The target is the DUF2917 domain-containing protein from Azovibrio restrictus: MKTLSFTLEHGKLLRLEGAQAWEVRCQGGALMLSGPWPLGDVELHPGQSCTLPTAGLVLAEAWGASRLSLAPPADQPLRRSFAAAHVFQCS
The starting binder is a nanobody, numbered sequentially along the chain shown: QVQLQESGGGLVQAGGSLRLSCAASGNPSGLSLMGWYRQAPGKEREFVAAILGDVLTSYADSVKGRFTISRDNAKNTVYLQMNSLKPEDTAVYYCASILFGYWGQGTQVTVSS

Structure prediction before any mutation:
Amino acid sequence: MKTLSFTLEHGKLLRLEGAQAWEVRCQGGALMLSGPWPLGDVELHPGQSCTLPTAGLVLAEAWGASRLSLAPPADQPLRRSFAAAHVFQCS
Amino acid sequence: QVQLQESGGGLVQAGGSLRLSCAASGNPSGLSLMGWYRQAPGKEREFVAAILGDVLTSYADSVKGRFTISRDNAKNTVYLQMNSLKPEDTAVYYCASILFGYWGQGTQVTVSS
């Protein structure tokens, strides 16, 4: 699995669009995610992750100096095309 | 749909520099996470660099300190500045829209010793 890692300064705001089914994981600091339903507002603390349920615009704000990783969806293209995104969960 | 066109490849001596360009057009949501991958003969395609938005970059360990990814949003173009090139950097370099899994056609970089 190819995971990409990034470091964000406190208060830095990222715009991420088109990332449905990608996993965002907080590796350090804290991240506030915001986006259209069903995502809403989600706080991620170190070790927590969220599989993004939307291809729409997701904003990620770093609370404190933070680290995040992005992991691609499992290799299952048919699942990416399904309209079942409302059941995606953070863990 | 995203259309990607690489340019700037060529033959260069070890220790030299090249700048690759990737002109991107199409669906702007696919441009949030852009990157470069490379494939050497007989090897699998490997990650080189990524840029998220305008500000966050990630690099493969083998290129850190030598390569710099950047973008010019007015031109919808992503760049890879490659310095201190080594023969091991010889490969076809592909621009990618990473979130959508699209690739360009590639540009050949050959580093001679």
Every structure described here, and every judgement that a mutation strengthens or weakens binding, is a computed prediction that no experiment has tested, so whether any of these designs really binds is unknown.

The first design carries L99E, in CDR3 of the binder. In the parent, which is the starting design, Leu99 rests against Ala19 and Trp22 of the target. With L99E tried, binding to the target drops, according to the model, and the parent is kept. The predicted placement of Glu99 is too uncertain for its contacts to be read. A likely reason for the loss is that a negatively charged side chain is poorly suited to the apolar surface that Leu99 covers.

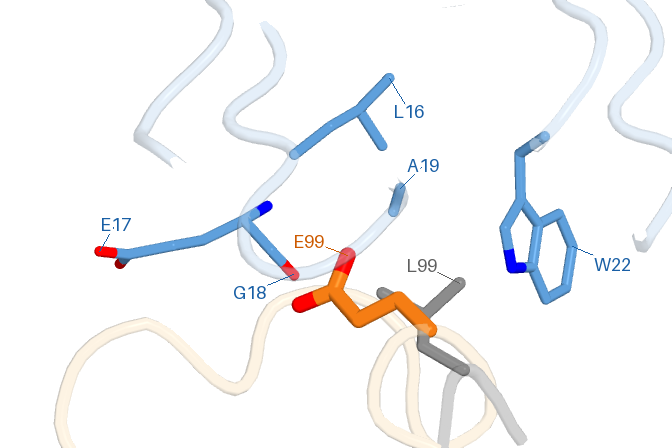
L99E, with the old side chain in gray, the new one in orange and the target's residues, among them Glu17, Ala19 and Trp22, in blue. Throughout, dashed lines are the polar contacts of just the one model drawn; a bond that most other predictions lack is treated as absent in the text.

The next design changes CDR1 with L33F. Leu33 of the binder sits against Leu4 of the target, one apolar side chain on another. Swapped into the parent, L33F is predicted to impair binding to the target, and the starting design stays in place. The model does not settle on a reliable position for Phe33, so no new contact can be described. Phenylalanine is just as apolar as leucine but larger, and the added bulk may be hard to accommodate here.

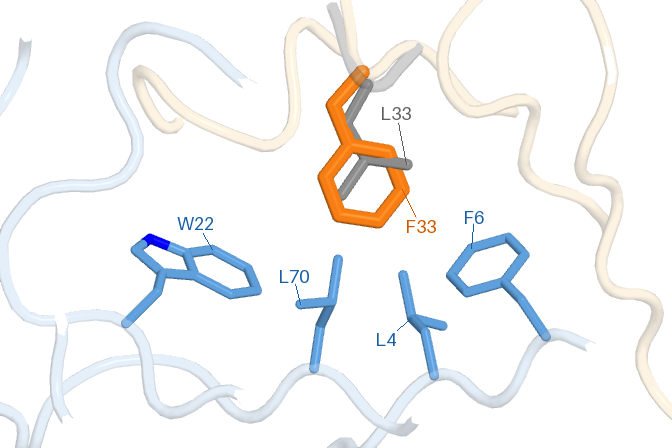
L33F laid onto the parent's pose, with target residues Leu4, Phe6, Trp22 and Leu70.

The third design returns to position 99 with L99R, which places a long, positively charged side chain where Leu99 covers the target's Ala19 and Trp22. Swapping in L99R is expected to leave the nanobody a weaker binder of the target, and the parent does not change. The modelled interface is again too uncertain to assign contacts to Arg99. Since the negative Glu99 and the positive Arg99 are both predicted to weaken binding, the sign of the charge seems to matter less than the loss of an apolar side chain.

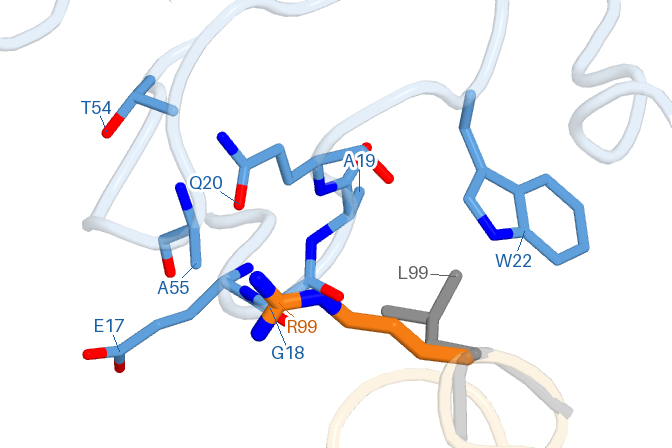
L99R laid onto the parent's pose, with target residues including Glu17, Gly18, Ala19 and Trp22.

F100K alters the neighboring CDR3 residue. Phe100 of the binder lies against Gly18, in a loop of the target. Taken on its own, F100K appears to be binding-neutral in the prediction, and the parent is retained. Lys100 keeps no lasting contact with the target. An aromatic ring resting on a glycine, which has no side chain of its own, may contribute little, which would explain why its removal costs nothing noticeable.

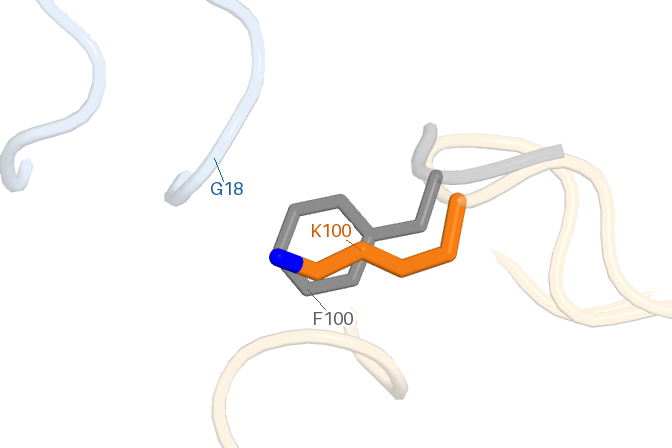
F100K, with Gly18 of the target.

The following design carries T57S in CDR2. Thr57 makes only marginal contact with the target, at Ser5 and Phe6. With T57S tried, binding holds steady, per the model, and the parent stays as it is. Ser57 still grazes Phe6 but no longer reaches Ser5. The mutation removes a single methyl group from a side chain at the margin of the interface, so a small effect is unsurprising.

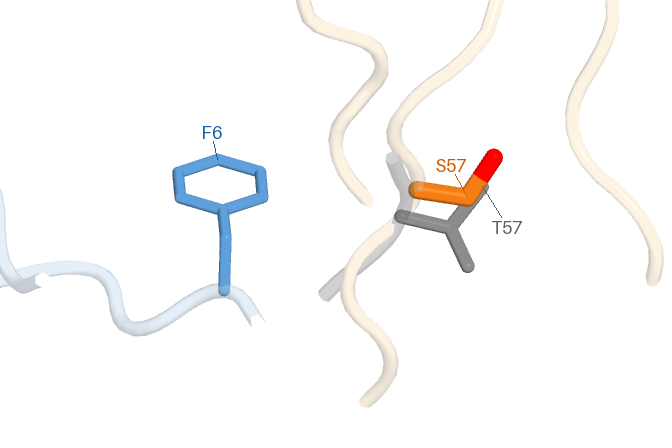
T57S, with Phe6 of the target.

F100S tests position 100 a second time, now with a small polar residue in place of the ring that sits on the target's Gly18. Swapped into the parent, F100S is not predicted to alter binding to the target, and the starting design remains the parent. Ser100, like Lys100 before it, has no lasting contact with the target. Two quite different polar replacements are thus tolerated, which suggests that the parent gains little from Phe100.

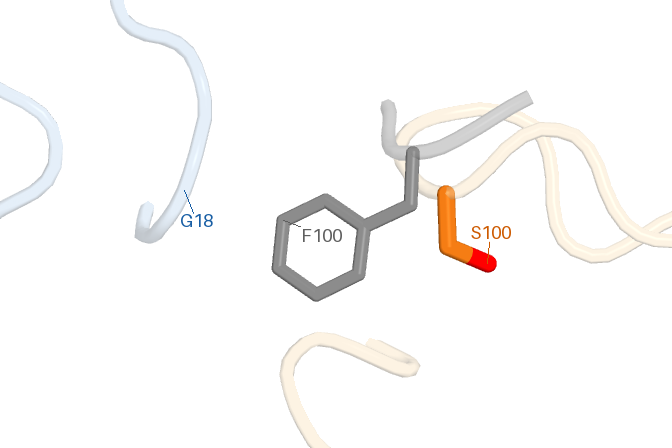
F100S, with Gly18 of the target.

In CDR1, the next design carries S29H. Ser29 of the binder touches Glu17, an acidic residue in a target loop. Swapping in S29H is expected to leave the nanobody an equally good binder of the target, and the parent is unchanged. His29 does not hold a stable contact with Glu17 or with any other target residue. The contact made by Ser29 therefore seems to carry little weight.

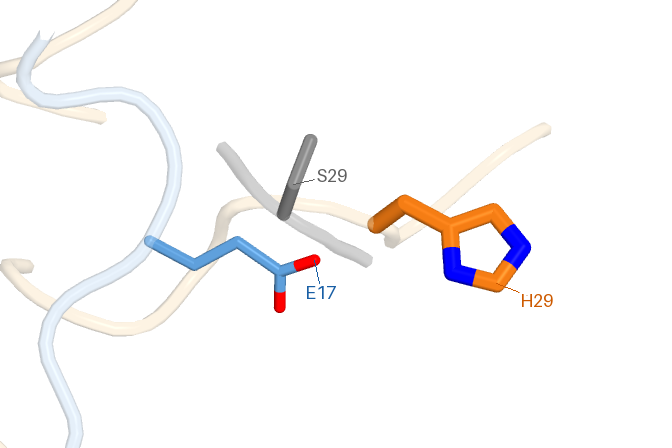
S29H, with Glu17 of the target.

A50I enlarges a small residue at the start of CDR2. Ala50 only just meets Leu4 of the target. Taken on its own, A50I appears to disfavor binding, again as a prediction, and the parent is kept. No dependable placement emerges for Ile50. Isoleucine is apolar and could in principle cover more of the target, so the likelier difficulty is its size, with too little room beside Leu4 for the larger side chain.

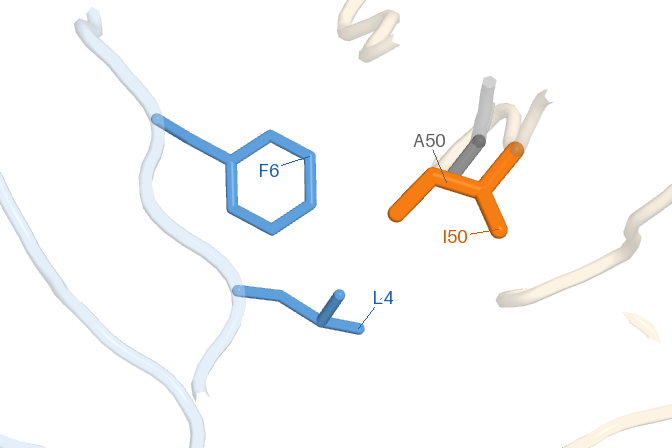
A50I, with Leu4 and Phe6 of the target.

S32Y replaces a CDR1 serine whose side chain hydrogen-bonds to the backbone of the target's Glu17. With S32Y tried, binding to the target drops, per the model, and the starting design is still the parent. The predicted complex is too ill-defined to show what Tyr32 touches. Tyrosine also carries a hydroxyl group, but on a much larger side chain, which probably cannot take the place of the compact serine.

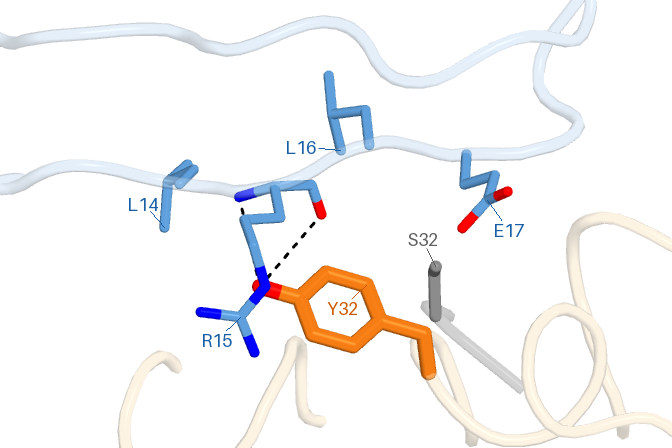
S32Y, with target residues Leu14, Arg15, Leu16 and Glu17.

Position 99 is changed once more, this time with L99F. The parent's Leu99 still covers Ala19 and Trp22 of the target. Swapped into the parent, L99F is predicted to boost binding to the target by a large margin, and this design becomes the new parent. Phe99 keeps both earlier contacts and adds Leu16, Gly18 and Leu70. Elsewhere, Leu52 of the binder now reaches Leu16 and Phe100 reaches Glu17, while Ile98 gives up Leu4. The probable reason is that the larger aromatic side chain covers more of the target's apolar surface than leucine does.

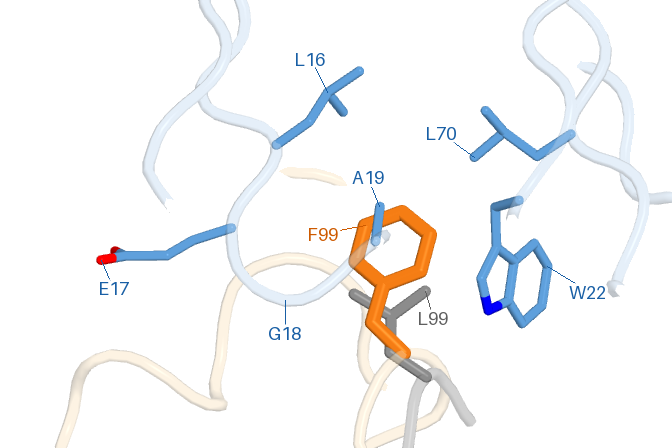
L99F, with target residues including Leu16, Ala19, Trp22 and Leu70.

In this new parent, L33I exchanges one branched apolar residue for another of the same size. Leu33 of the binder lies against Leu4 of the target. Swapping in L33I is expected to leave the nanobody a weaker binder of the target, and the L99F design remains the parent. Ile33 contacts Phe6 instead of Leu4, while Ile98 of the binder regains Leu4. The contacts are exchanged rather than simply lost, so they do not account for the drop, although the different shape of isoleucine may play a part.

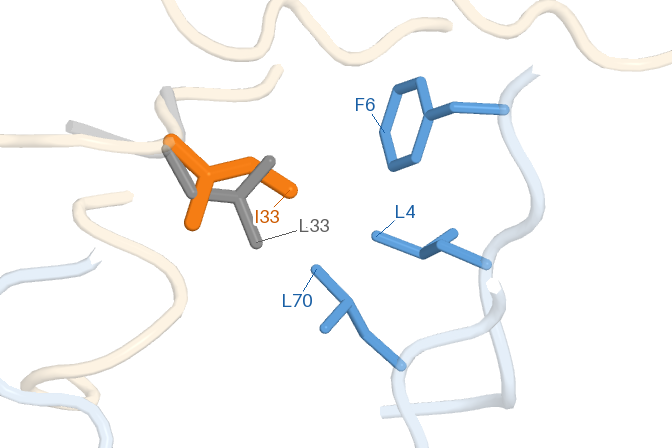
L33I, with Leu4, Phe6 and Leu70 of the target.

S29G removes the side chain of Ser29, which touches the target's Glu17. Taken on its own, S29G appears to be binding-neutral, as far as the model can tell, and the parent stands. Gly29 retains only a faint contact with Glu17. Together with the similar prediction for S29H, this suggests that the interface depends little on the side chain at position 29.

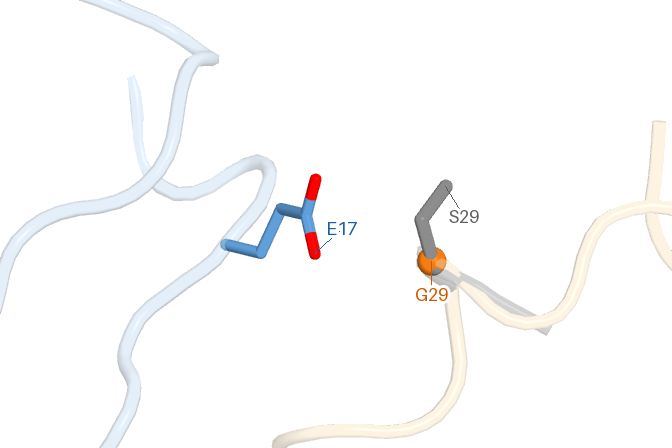
S29G, with Glu17 of the target.

F99M replaces the ring at position 99 with a flexible apolar chain. In the parent, Phe99 touches Leu16, Gly18, Ala19, Trp22 and Leu70 of the target. With F99M tried, binding to the target drops sharply, per the model, and the parent keeps Phe99. The position of Met99 is not predicted with any certainty. Methionine is apolar too, so apolar character alone does not seem to be enough, and the aromatic ring itself is probably important.

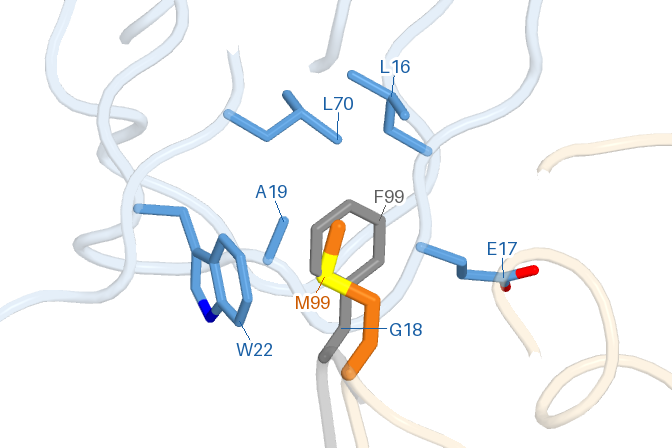
F99M, with target residues including Leu16, Ala19, Trp22 and Leu70.

L52V shortens a CDR2 side chain. Leu52 of the binder contacts Phe6, Leu14 and Leu16, all in strands of the target. Swapped into the parent, L52V is predicted to impair binding to the target, and the parent is not replaced. Val52 keeps Phe6 and Leu14 but loses Leu16. Ser32 of the binder gains a packing contact with Glu17, and Phe100 loses its own contact with that residue. Valine is smaller than leucine, and the reduced apolar contact is the likely cause.

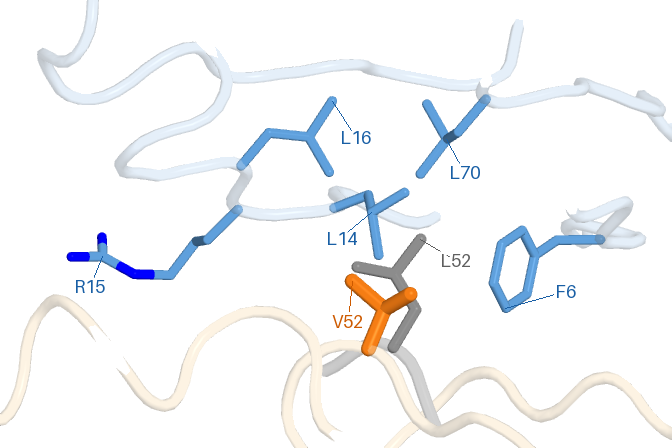
L52V, with target residues including Phe6, Leu14 and Leu16.

L56T introduces a smaller, partly polar residue in CDR2, where Leu56 covers Leu8 and Leu14 of the target. Swapping in L56T is expected to leave the nanobody a stronger binder of the target, and the design with L99F + L56T becomes the parent. Thr56 contacts Phe6 and Leu14. Around it, Asp54 of the binder forms a salt bridge with Lys12 of the target and Ile98 regains Leu4, whereas Phe100 loses Glu17. The attraction between Asp54 and Lys12 may contribute to the gain, but the contacts do not single out one cause.

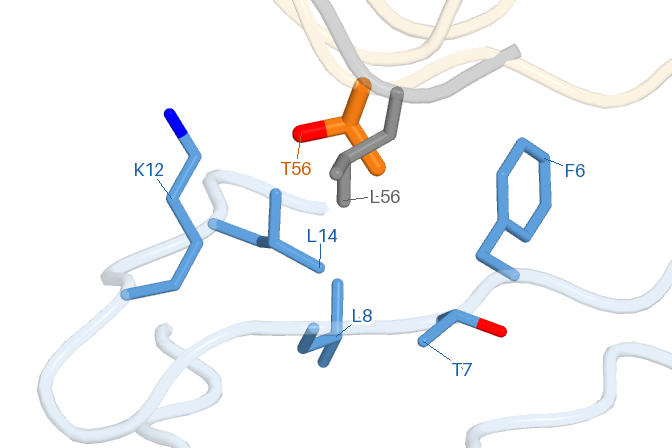
L56T, with target residues Phe6, Thr7, Leu8, Lys12 and Leu14.

F99N puts a small polar residue where Phe99 covers Leu16, Gly18, Ala19, Trp22 and Leu70 of the target. Taken on its own, F99N appears to disfavor binding strongly, by prediction, and the parent is retained. The side chain of Asn99 hydrogen-bonds to the backbone of Glu17, and Leu33 of the binder gains Trp22, but Ser29 loses Glu17 and Leu52 loses Leu16. One new hydrogen bond probably cannot make up for the broad apolar contact of the ring.

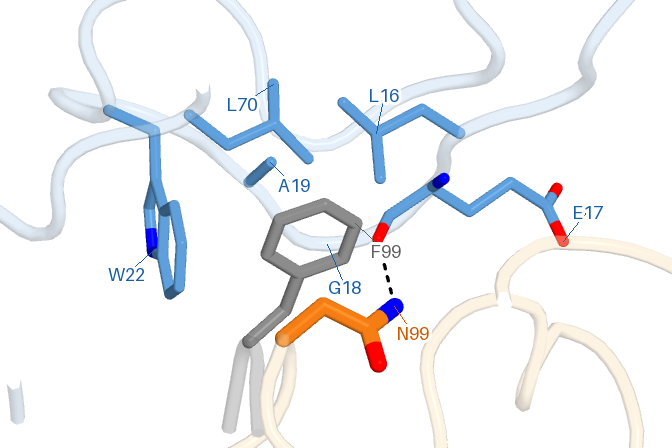
F99N, with target residues including Leu16, Glu17, Trp22 and Leu70.

G53N gives a side chain to a CDR2 glycine that has no lasting contact with the target. With G53N tried, binding to the target rises, per the model, and the parent now carries L99F + L56T + G53N. The side chain of Asn53 hydrogen-bonds to the backbone of the target's Arg15 and also lies against that residue. Ser32 of the binder gains a hydrogen bond to the same backbone, and Val55 now touches Lys12 and Leu14. The salt bridge between Asp54 and Lys12 is lost, so it does not seem essential. The gain plausibly comes from a polar side chain meeting polar backbone that glycine leaves unused.

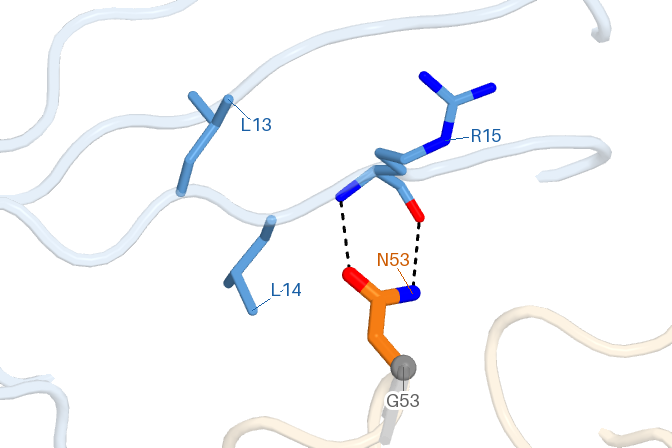
G53N, with Leu13, Leu14 and Arg15 of the target.

L52A cuts back the CDR2 leucine that touches Phe6, Leu14 and Leu16 of the target. Swapped into the parent, L52A is predicted to impair binding to the target severely, and the parent is unchanged. Ala52 keeps only Leu14. The model places the smaller alanine well below the parent, as it does valine to a lesser degree, which fits the view that this position needs the full apolar bulk of leucine.

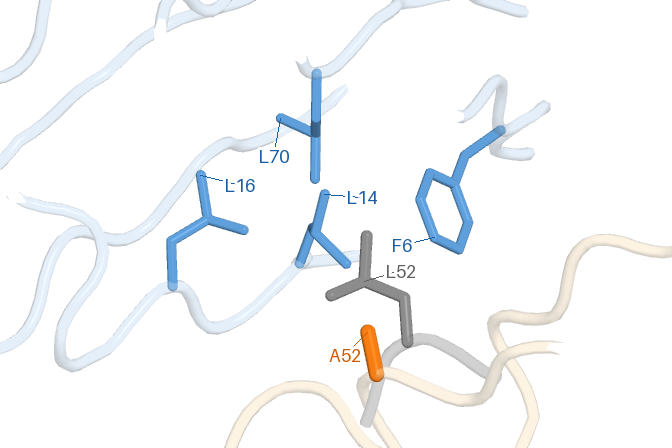
L52A, with Phe6, Leu14, Leu16 and Leu70 of the target.

L33F is now made in the current parent, where Leu33 contacts Phe6 of the target rather than Leu4. Swapping in L33F is expected to leave the nanobody a much weaker binder of the target, and the parent is kept. Phe33 moves to Leu4, and Phe100 of the binder gains Glu17. In exchange, Ser29 loses Glu17, Phe99 loses Leu16 and Trp103 loses Met1. The larger ring probably disturbs its surroundings, including the contacts of Phe99.

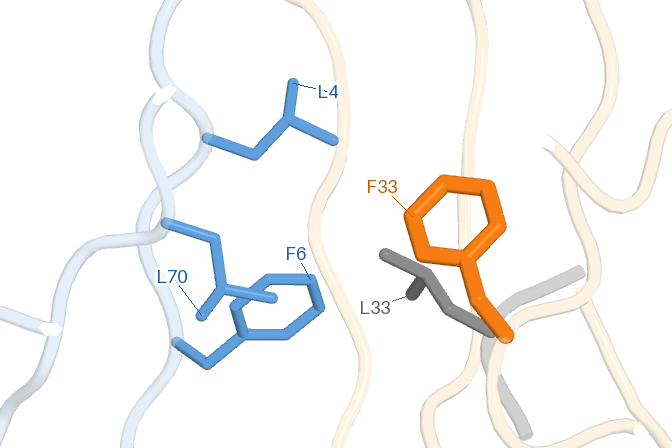
L33F in the later parent, with Leu4, Phe6 and Leu70 of the target.

The best design overall is therefore the one with L99F + L56T + G53N, predicted to bind far better than the starting design: QVQLQESGGGLVQAGGSLRLSCAASGNPSGLSLMGWYRQAPGKEREFVAAILNDVTTSYADSVKGRFTISRDNAKNTVYLQMNSLKPEDTAVYYCASIFFGYWGQGTQVTVSS

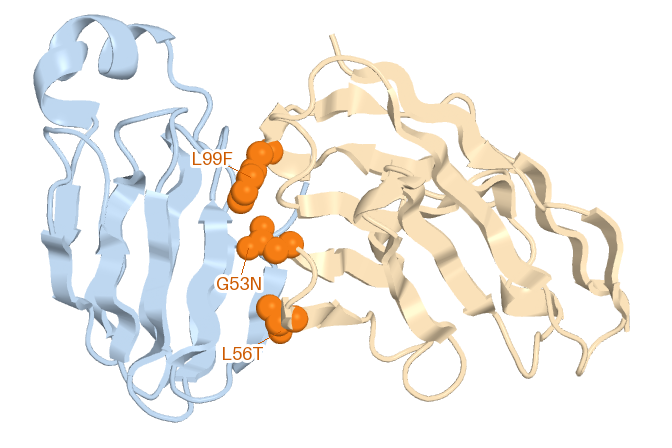
The whole complex of the best design, with the target in pale blue, the binder in pale orange and the side chains that differ from the start as orange spheres.

For this target, the predictions favor a binder built around an aromatic residue at position 99. Phenylalanine there covers Leu16, Gly18, Ala19, Trp22 and Leu70 of the target, and none of the charged, polar or other apolar residues tried in its place matches it. Position 52 calls for leucine, since binding is predicted to weaken with valine and more severely with alanine. Position 33 also favors leucine, with both isoleucine and phenylalanine predicted to be worse.

Around this apolar center, small and polar residues have their place. Asparagine at position 53 and serine at position 32 can both hydrogen-bond to the target's backbone near Arg15, and the one larger residue tried at position 32, tyrosine, is disfavored. Threonine is preferred to leucine at position 56, though the reason is less clear, and alanine at position 50 is better left small than enlarged to isoleucine. Positions 29, 57 and 100 tolerate the changes tried and offer freedom for other aims. What the predictions advise against is charge at position 99, added bulk at positions 32, 33 and 50, and any trimming of Leu52.